# A nanobody against the lipoprotein YiaD

The starting design is a 118-residue nanobody with no well-defined modelled position on its target, the inner membrane lipoprotein YiaD of Capnocytophaga ochracea. All structures and binding effects here are computed, and would need testing by experiment.

Target: MDRTYFKTGSDELTEGSEQQLKNIVAILKAYPKAAIRLGGYTDNTGSVEGNKKLSERRANSVLNKLVALGANKAQLSAQGYGAEHPLCPANDTPECKAKNRRIDIRLTAK

Starting nanobody: QVQLVETGGGLVQAGGSLRLSCATSGFTFSSYDMGWYRQAPGKERELVASISSDGRTFYADSVKGRFTISRDNAKNTISLEMNSLKPDDTAVYYCNILGTIFGGGNNWGQGTQVTVSS

The predicted pose of the binder on its target:
């Protein structure tokens, strides 16, 4: 079963991870007062400004897919963080860099 | 590096209870939202419960009222108390950082098997 992934430098989602998005929609419908912030992140390849913009486009692409699957947009926000907050701070091997290329989900309350 | 170790699974009769534990290391645990997931044979891994860094909890409909997620930021652990277990709860249970749904590499642990007999 495919997961939704981004290639380096791309904001295009694959279609193989739709079930994960549907699970998120189901949680948001069950908790109408909950909110989720989608945070996009890159590895350290590229410029600071370019990575921030790319990560924001990636986070927004996920947000748009959630809305298309039935999520209430008022419960969602997206922000790009570029190469900030690395899960693997060394940013040295392809495996370490892959850990840093991600979408984080943060639960918030209104 | 990120490590996640799940324990506490086992064989239990329907209606019974289990408590799962997840020991974490290799990241700043207190800063991250965490989740418990499960994967039954032939199915995709699904999120069943999540807990924010400040303790707010969310549950899938199938487990609401029966499962309780909690965290201990001092010990870098999360737990899942499972009550009124049903055969449909049979799965391998995993913990992870909530935000690793898209990318983030493979940080999954081996999981812990929960088997609920009728």
């Amino acid at each position: 079963m495919d997961r939704t992934y981004f290639k380096t430098g791309s904001d295009e989602l694959t279609e193989g991870s739709e079930q994960q998005l549907k699970n998120i929609v189901a949680i948001l419908k069950a908790y109408p007062k909950a909110a989720i912030r989608l945070g996009g992140y890159t590895d350290n390849t590229g410029s600071v400004e370019g990575n921030k913009k790319l990560s924001e486009r990636r986070a927004n692409s996920v947000l748009n897919k959630l809305v298309a699957l039935g999520a209430n947009k008022a419960q969602l926000s997206a922000q790009g963080y570029g190469a900030e907050h690395p899960l693997c701070p060394a940013n040295d091997t392809p495996e370490c860099k892959a850990k840093n290329r991600r979408i984080d989900i943060r639960l918030t309350a209104k | 590096q990120v490590q996640l170790v799940e324990t506490g699974g086992g064989l239990v009769q329907a209606g019974g209870s289990l408590r799962l534990s997840c020991a974490t290391s290799g990241f700043t645990f207190s800063s991250y939202d965490m989740g418990w997931y499960r994967q039954a044979p032939g199915k995709e891994r699904e999120l069943v419960a999540s807990i924010s860094s400040d303790g707010r909890t969310f549950y899938a409909d199938s487990v609401k009222g029966r499962f309780t997620i909690s965290r201990d930021n001092a010990k870098n652990t999360i737990s899942l108390e499972m009550n009124s277990l049903k055969p449909d709860d049979t799965a391998v249970y995993y913990c992870n950082i909530l935000g690793t749904i898209f990318g983030g590499g493979n940080n999954w642990g081996q999981g812990t098997q929960v088997t609920v007999s009728s």

Residues are numbered sequentially along each chain, not by an antibody scheme. Every replacement is made in the parent, the best nanobody so far.

## Design 1: Y32->W and F58->H

With the parent unplaced, neither Y32 in CDR1 nor F58 in CDR2 has assignable contacts. Y32->W and F58->H are evaluated together, and the result is a predicted looser binder than the parent. It too lacks a reliable pose, so contacts offer no explanation. The starting design remains the parent.

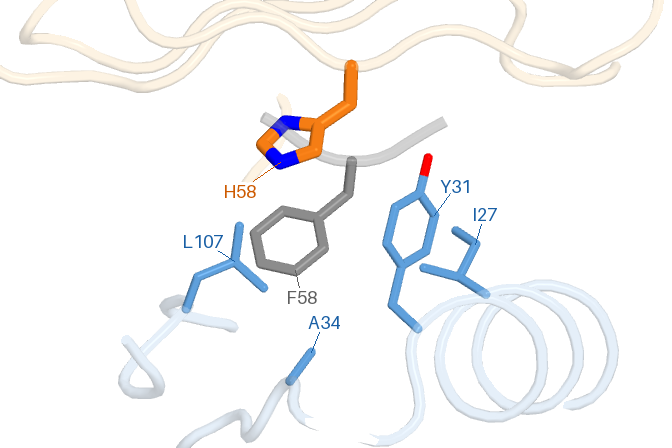
F58->H near target I27, Y31, A34 and L107, with the old side chain gray, the new one orange and target residues blue. Throughout, dashed lines are the polar contacts of just the one model drawn; the description keeps to bonds found in a majority of the models.

## Design 2: F58->L and I101->N

F58->L is paired with I101->N in CDR3, again at positions without defined partners. This variant is predicted to bind far more strongly and becomes the parent.

A definite pose emerges. Binder L58 lies against target I27, Y31, A34 and L107, and the backbone of binder N101 hydrogen-bonds to target Y5. Leucine plausibly suits that nonpolar patch, although this design cannot divide the credit.

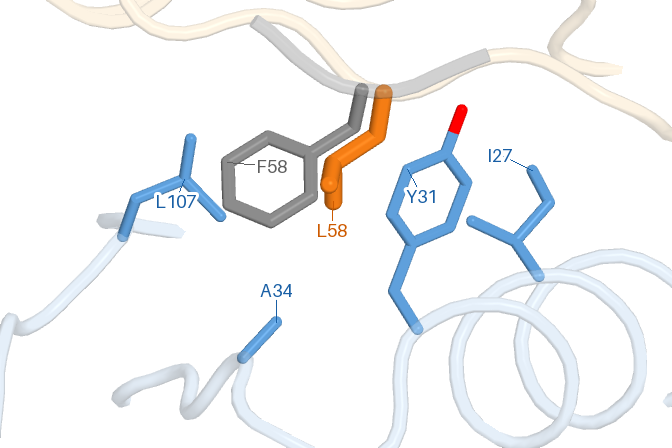
F58->L beside target I27, Y31, A34 and L107.

## Design 3: I97->A and N106->I

In CDR3, I97 rests on target L87, while N106 grazes target A98 and K99. The computed outcome of I97->A with N106->I is a large loss of binding, and the parent stays. No dependable pose remains. Shortening I97 may remove a hydrophobic support, but the loss of polar N106 could also matter.

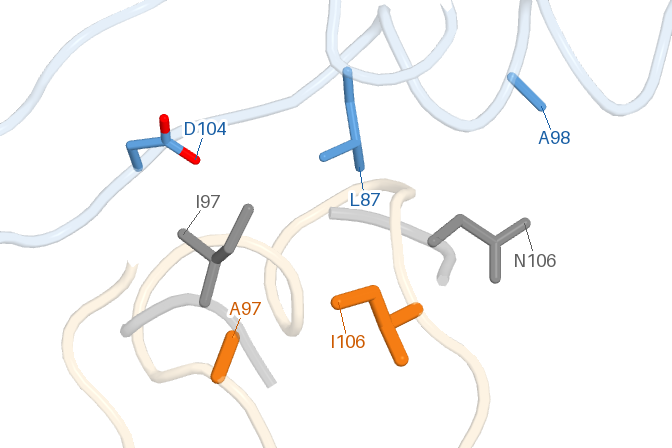
N106->I and I97->A with target L87, A98 and D104.

## Design 4: T100->L

CDR3 residue T100 only brushes target I24 and I103. Once T100->L is introduced, the modelled interaction strengthens, and this design becomes the parent.

Binder L100 nestles among target Q20, L21, V62 and I103 and forms a backbone-to-backbone hydrogen bond with I103. The larger, nonpolar side chain probably fills a pocket that threonine leaves partly empty. Elsewhere, binder R56 gains contact with target K110, and binder L58 leaves target L107.

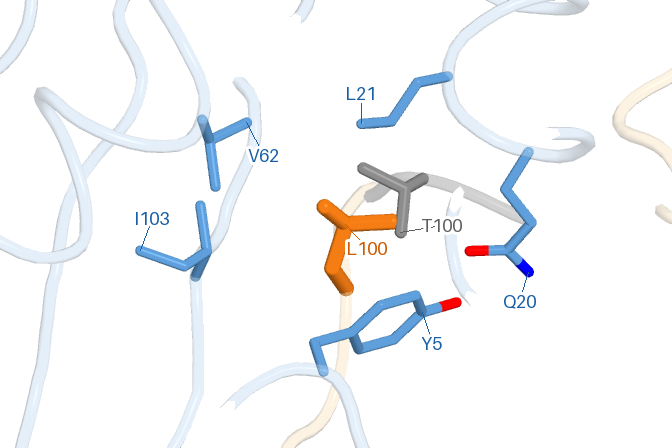
T100->L among target Q20, L21, V62 and I103, with the old binder laid onto the new pose.

## Design 5: S31->Q and L98->Y

The backbone of S31 in CDR1 hydrogen-bonds to target R106, and L98 in CDR3 both packs against target I105 and pairs with its backbone. The sequence containing S31->Q and L98->Y is predicted to bind far more loosely and is set aside. Its placement is uncertain. Tyrosine may be too bulky beside the target strand, though glutamine could share the blame.

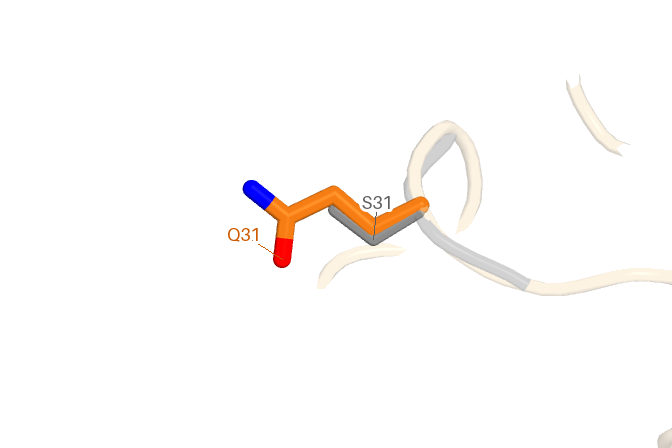
S31->Q, with the variant laid onto the parent's pose.

## Design 6: G99->A and F102->L

In CDR3, G99 skims target I103, D104 and I105, while F102 leans on target R102 and I103. When G99->A and F102->L enter the parent, predicted binding is essentially unchanged, and neither is kept.

Alanine makes the same faint contacts as glycine. Binder L102 retains its neighbours and adds target Y5, F6 and R101, pairing with the R101 backbone. A longer list of contacts need not mean a better design.

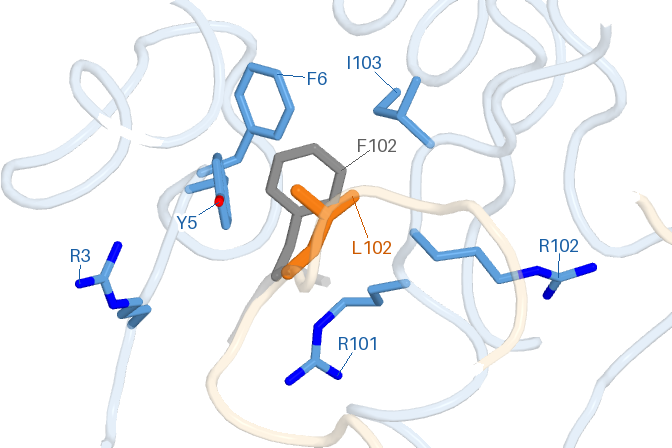
F102->L with target Y5, F6, R101, R102 and I103.

## Design 7: N101->I

Binder N101 has no steady partner in the current parent. The reversion N101->I is evaluated alone and gives a much looser predicted binder, so asparagine stays.

Isoleucine reaches target Q20, and binder L58 and L98 gain packing. However, binder L100 loses target V62 and its backbone bond to target I103, and binder R56 loses packing on target L107. Asparagine may therefore act indirectly, favoring a loop shape that seats its neighbour.

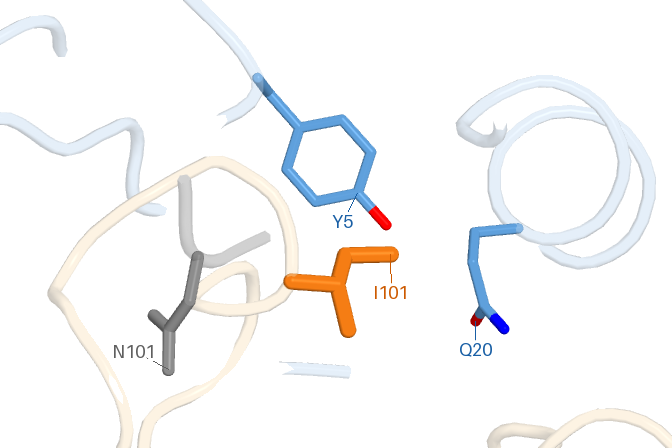
N101->I near target Y5 and Q20, with the old binder laid onto the new pose.

## Design 8: L100->D and G105->E

Binder L100 occupies the pocket of target Q20, L21, V62 and I103, while G105 in CDR3 grazes target A98. The variant with L100->D and G105->E is expected to bind far less strongly and is dropped. It has no clear pose. Burying a carboxylate among nonpolar groups is a likely cost, although the second new charge may contribute.

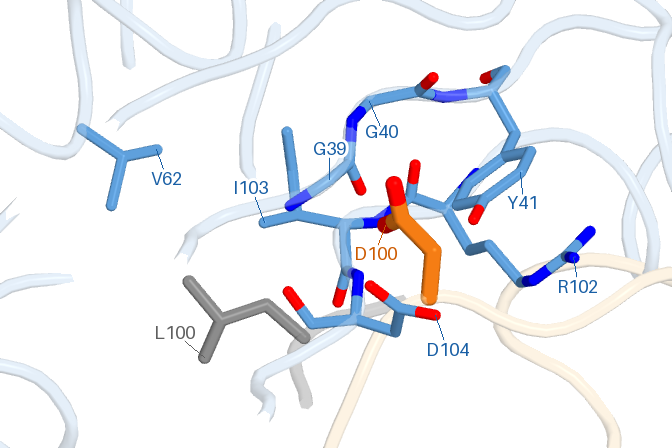
L100->D laid onto the parent's pose, near target Y41, V62, I103 and D104.

## Design 9: D33->P and Y59->R

D33 in CDR1 hydrogen-bonds to the backbone of target L107, and the backbone of Y59 in CDR2 bonds to target Y31. The predicted outcome of D33->P with Y59->R is a large loss of binding, so the parent stands. The variant cannot be placed reliably. Proline lacks aspartate's hydrogen-bonding side chain and may distort the loop, but its effect is inseparable from arginine's.

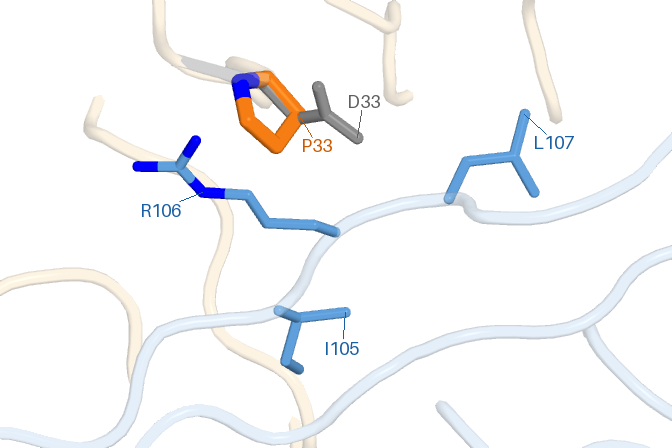
D33->P laid onto the parent's pose, beside target I105, R106 and L107.

## Design 10: I97->E and L100->R

Binder I97 covers target L87, and binder L100 fills the pocket around target L21 and V62. Once I97->E and L100->R are introduced, the computed interaction weakens greatly, and both are discarded. The pose becomes undefined, plausibly because charged groups give up water poorly at these hydrophobic sites.

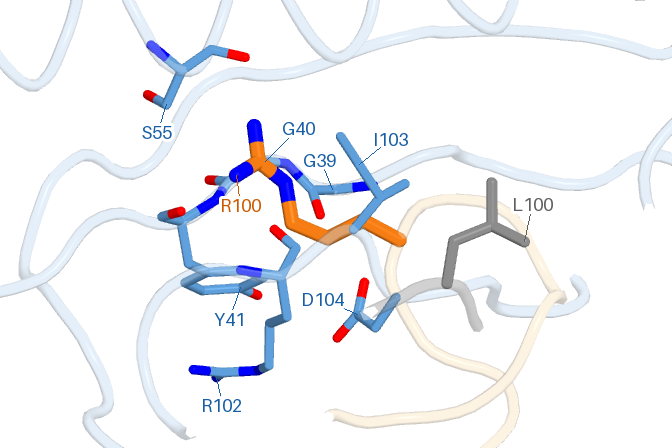
L100->R laid onto the parent's pose, near target Y41, S55, I103 and D104.

## Design 11: G99->T and L100->M

Binder G99 lightly meets the target strand from I103 to I105, next to binder L100 in its pocket. The sequence containing G99->T and L100->M is predicted to bind more tightly and becomes the parent.

Binder T99 packs against target D104, and its backbone hydrogen-bonds to target Q20. Binder M100 keeps target Q20, L21 and V62 and the backbone bond to I103. Binder F27 and Y32 now reach target L87 and D104 respectively, and binder N107 hydrogen-bonds to target K99. Threonine may brace the loop while flexible methionine adapts to the pocket, but neither is tested alone.

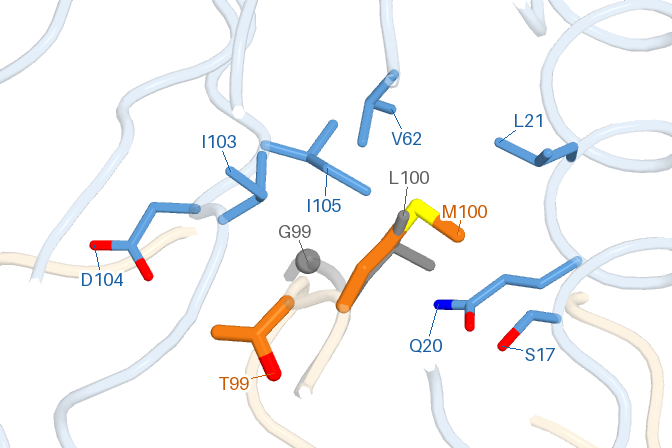
L100->M and G99->T with target Q20, L21, V62, I103 and D104.

## Design 12: L58->I and F102->I

Binder L58 now contacts target I27, Y31, L107 and K110, and binder F102 sits among target E12, L13, R58, R101, R102 and I103. When L58->I and F102->I enter the parent, predicted binding is weakened, and the pair is dropped.

Binder I58 misses target K110, binder I102 trades target E12 and L13 for Y5 and F6, and binder L47 loses its hydrogen bond to target N23. Branching close to the backbone may fit one or both sites less well.

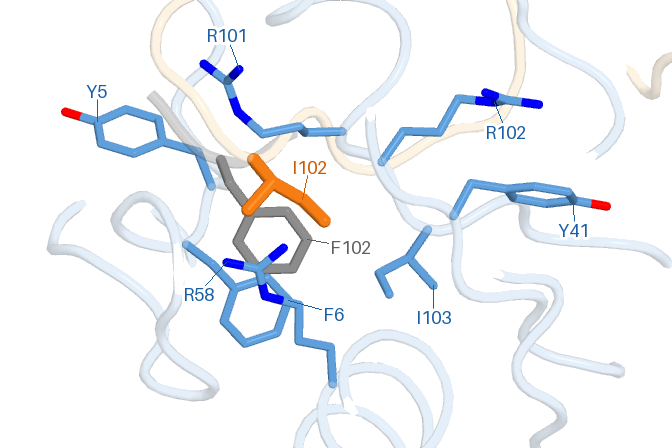
F102->I with target Y5, F6, R58, R101, R102 and I103.

## Design 13: F102->R

Besides its side-chain packing, binder F102 pairs with the backbone of target R101. The F102->R variant is expected to bind less strongly, so phenylalanine stays.

The arginine only grazes target F6, S17 and R101, the backbone pairing disappears, and binder F27, Y32 and T99 lose contacts. A positive charge is probably unwelcome beside target R58, R101 and R102.

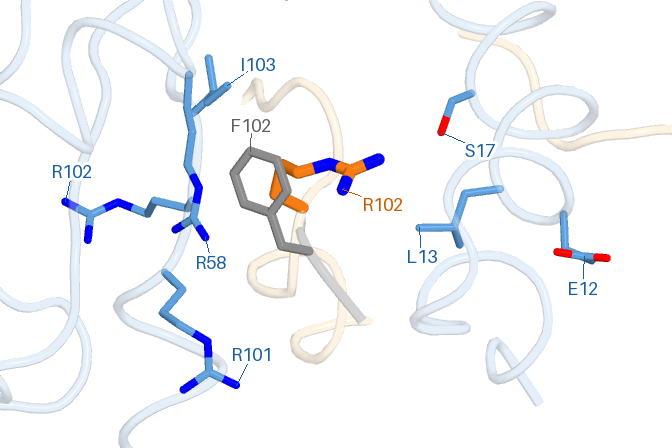
F102->R near target E12, L13, R58, R101 and R102.

## Design 14: N101->L and G105->A

Binder N101 and G105 both brush target A98 and K99, and N101 also skims target E12, L13, R101 and R102. The modelled outcome of N101->L with G105->A is a loss of binding, and the parent is retained.

Leucine keeps most of these faint contacts, while alanine has no steady partner. Such small differences explain little; the loop may need the backbone shapes that asparagine and glycine readily adopt.

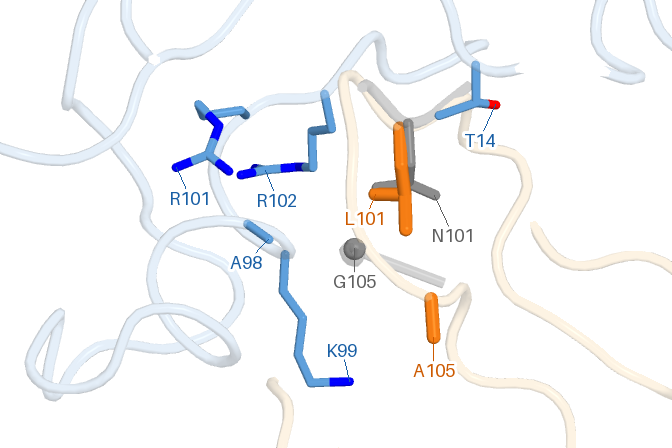
N101->L and G105->A near target A98, K99, R101 and R102.

## Design 15: F27->G and L98->Y

F27 in CDR1 rests on target L87, and binder L98 lies along target I105. Once F27->G and L98->Y are introduced, the predicted interaction weakens sharply, and neither is kept.

Binder Y98 preserves the packing and backbone bond to target I105, but binder G27 makes no lasting contact. Although binder V2 gains a backbone bond to target L87, binder Y32 loses target D104, and binder L47 loses target N23 and I27. Both designs containing Y98 fare poorly, which suggests crowding without isolating it.

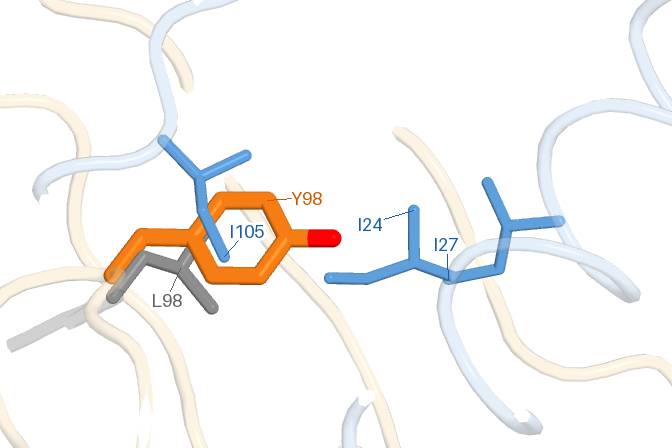
L98->Y beside target I24, I27 and I105.

## Design 16: Y32->Q and Y59->M

Binder Y32 spans target L87 and D104, and binder Y59 bonds through its backbone to target Y31. The sequence containing Y32->Q and Y59->M is computed to bind far more loosely and is set aside.

Methionine preserves the backbone bond. Glutamine hydrogen-bonds to target R106 but gives up the ring's packing. Binder V2 and F27 leave target L87, and binder R56 loses its bond to target L107. A new polar contact apparently cannot compensate for the disrupted cluster around L87.

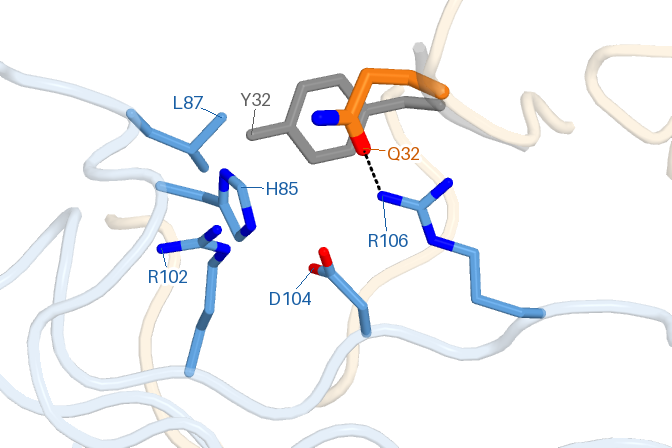
Y32->Q with target H85, L87, D104 and R106.

## Design 17: M100->G

Binder M100 fills the space between target Q20, L21 and V62. When M100->G enters the parent, predicted binding is greatly weakened, so methionine stays.

The backbone bond to target I103 survives, but the pocket empties and the pose shifts. Binder Y32 loses target D104, and binder T57 and L58 lose target K110, while binder E44 gains a salt bridge to target R3. The side chain at 100 thus appears to anchor the wider interface.

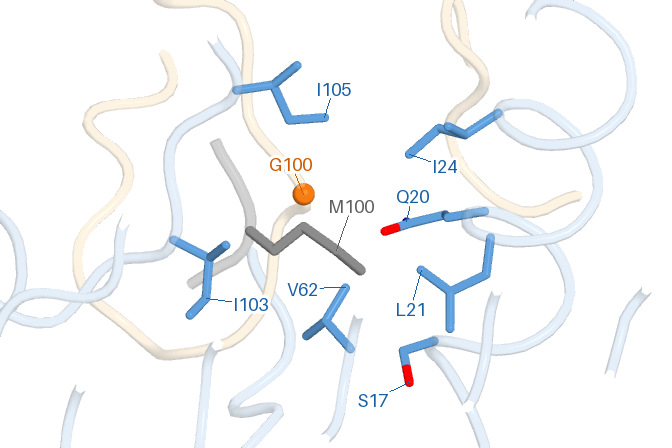
M100->G among target Q20, L21, V62 and I103.

## Design 18: S52->N and G105->N

S52 in CDR2 sits against target L107, and binder G105 grazes target A98 and K99. S52->N and G105->N are evaluated together, giving a looser predicted binder that is not carried forward.

Binder N52 adds a hydrogen bond to the backbone of target L107, but binder R56 loses its own bond and packing there, suggesting competition for one partner. Binder N105 finds no steady contact, and binder L47 loses its bond to target N23.

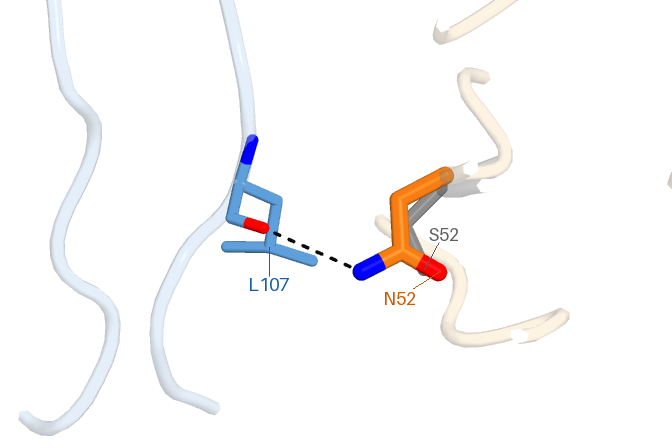
S52->N beside target L107.

## What YiaD wants from a binder

The best design is design 11, which carries F58->L, G99->T, T100->M and I101->N. It has a confidently modelled interface and is predicted to bind far better than the start.

Final nanobody: QVQLVETGGGLVQAGGSLRLSCATSGFTFSSYDMGWYRQAPGKERELVASISSDGRTLYADSVKGRFTISRDNAKNTISLEMNSLKPDDTAVYYCNILTMNFGGGNNWGQGTQVTVSS

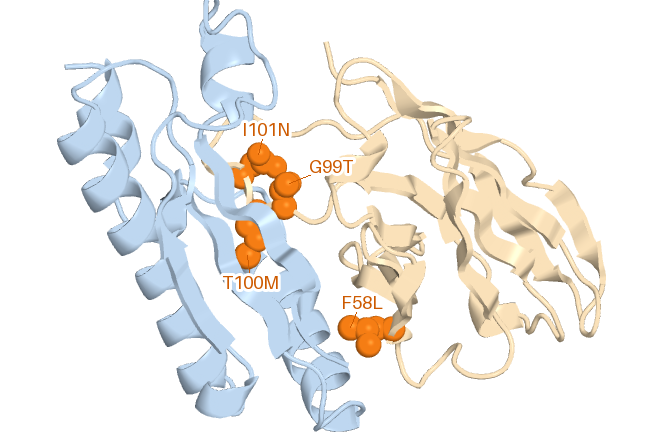
The final complex, with the target pale blue, the binder pale orange and side chains that differ from the start as orange spheres.

The predictions favor a CDR3 that runs along the target's strand, with binder positions 98, 100 and 102 pairing with the backbones of target I105, I103 and R101. Position 100 needs a sizeable nonpolar side chain, leucine or methionine, for the pocket at target Q20, L21 and V62; methionine with threonine at 99 does best. Asparagine is preferred at 101 despite its faint contacts. Position 102 suits phenylalanine, and possibly leucine.

Two hydrophobic patches support this core. Binder L58 meets target I27, Y31 and L107, while binder V2, F27, Y32 and I97 gather around target L87. Binder D33 and R56 add hydrogen bonds to the backbone of target L107.

The predictions argue most directly against glycine at binder position 100, isoleucine at 101 and arginine at 102. With less certainty, paired replacements also disfavor charge at 97 or 100, tyrosine at 98, proline at 33, removal of the rings at 27 or 32, and replacement of glycine at 105.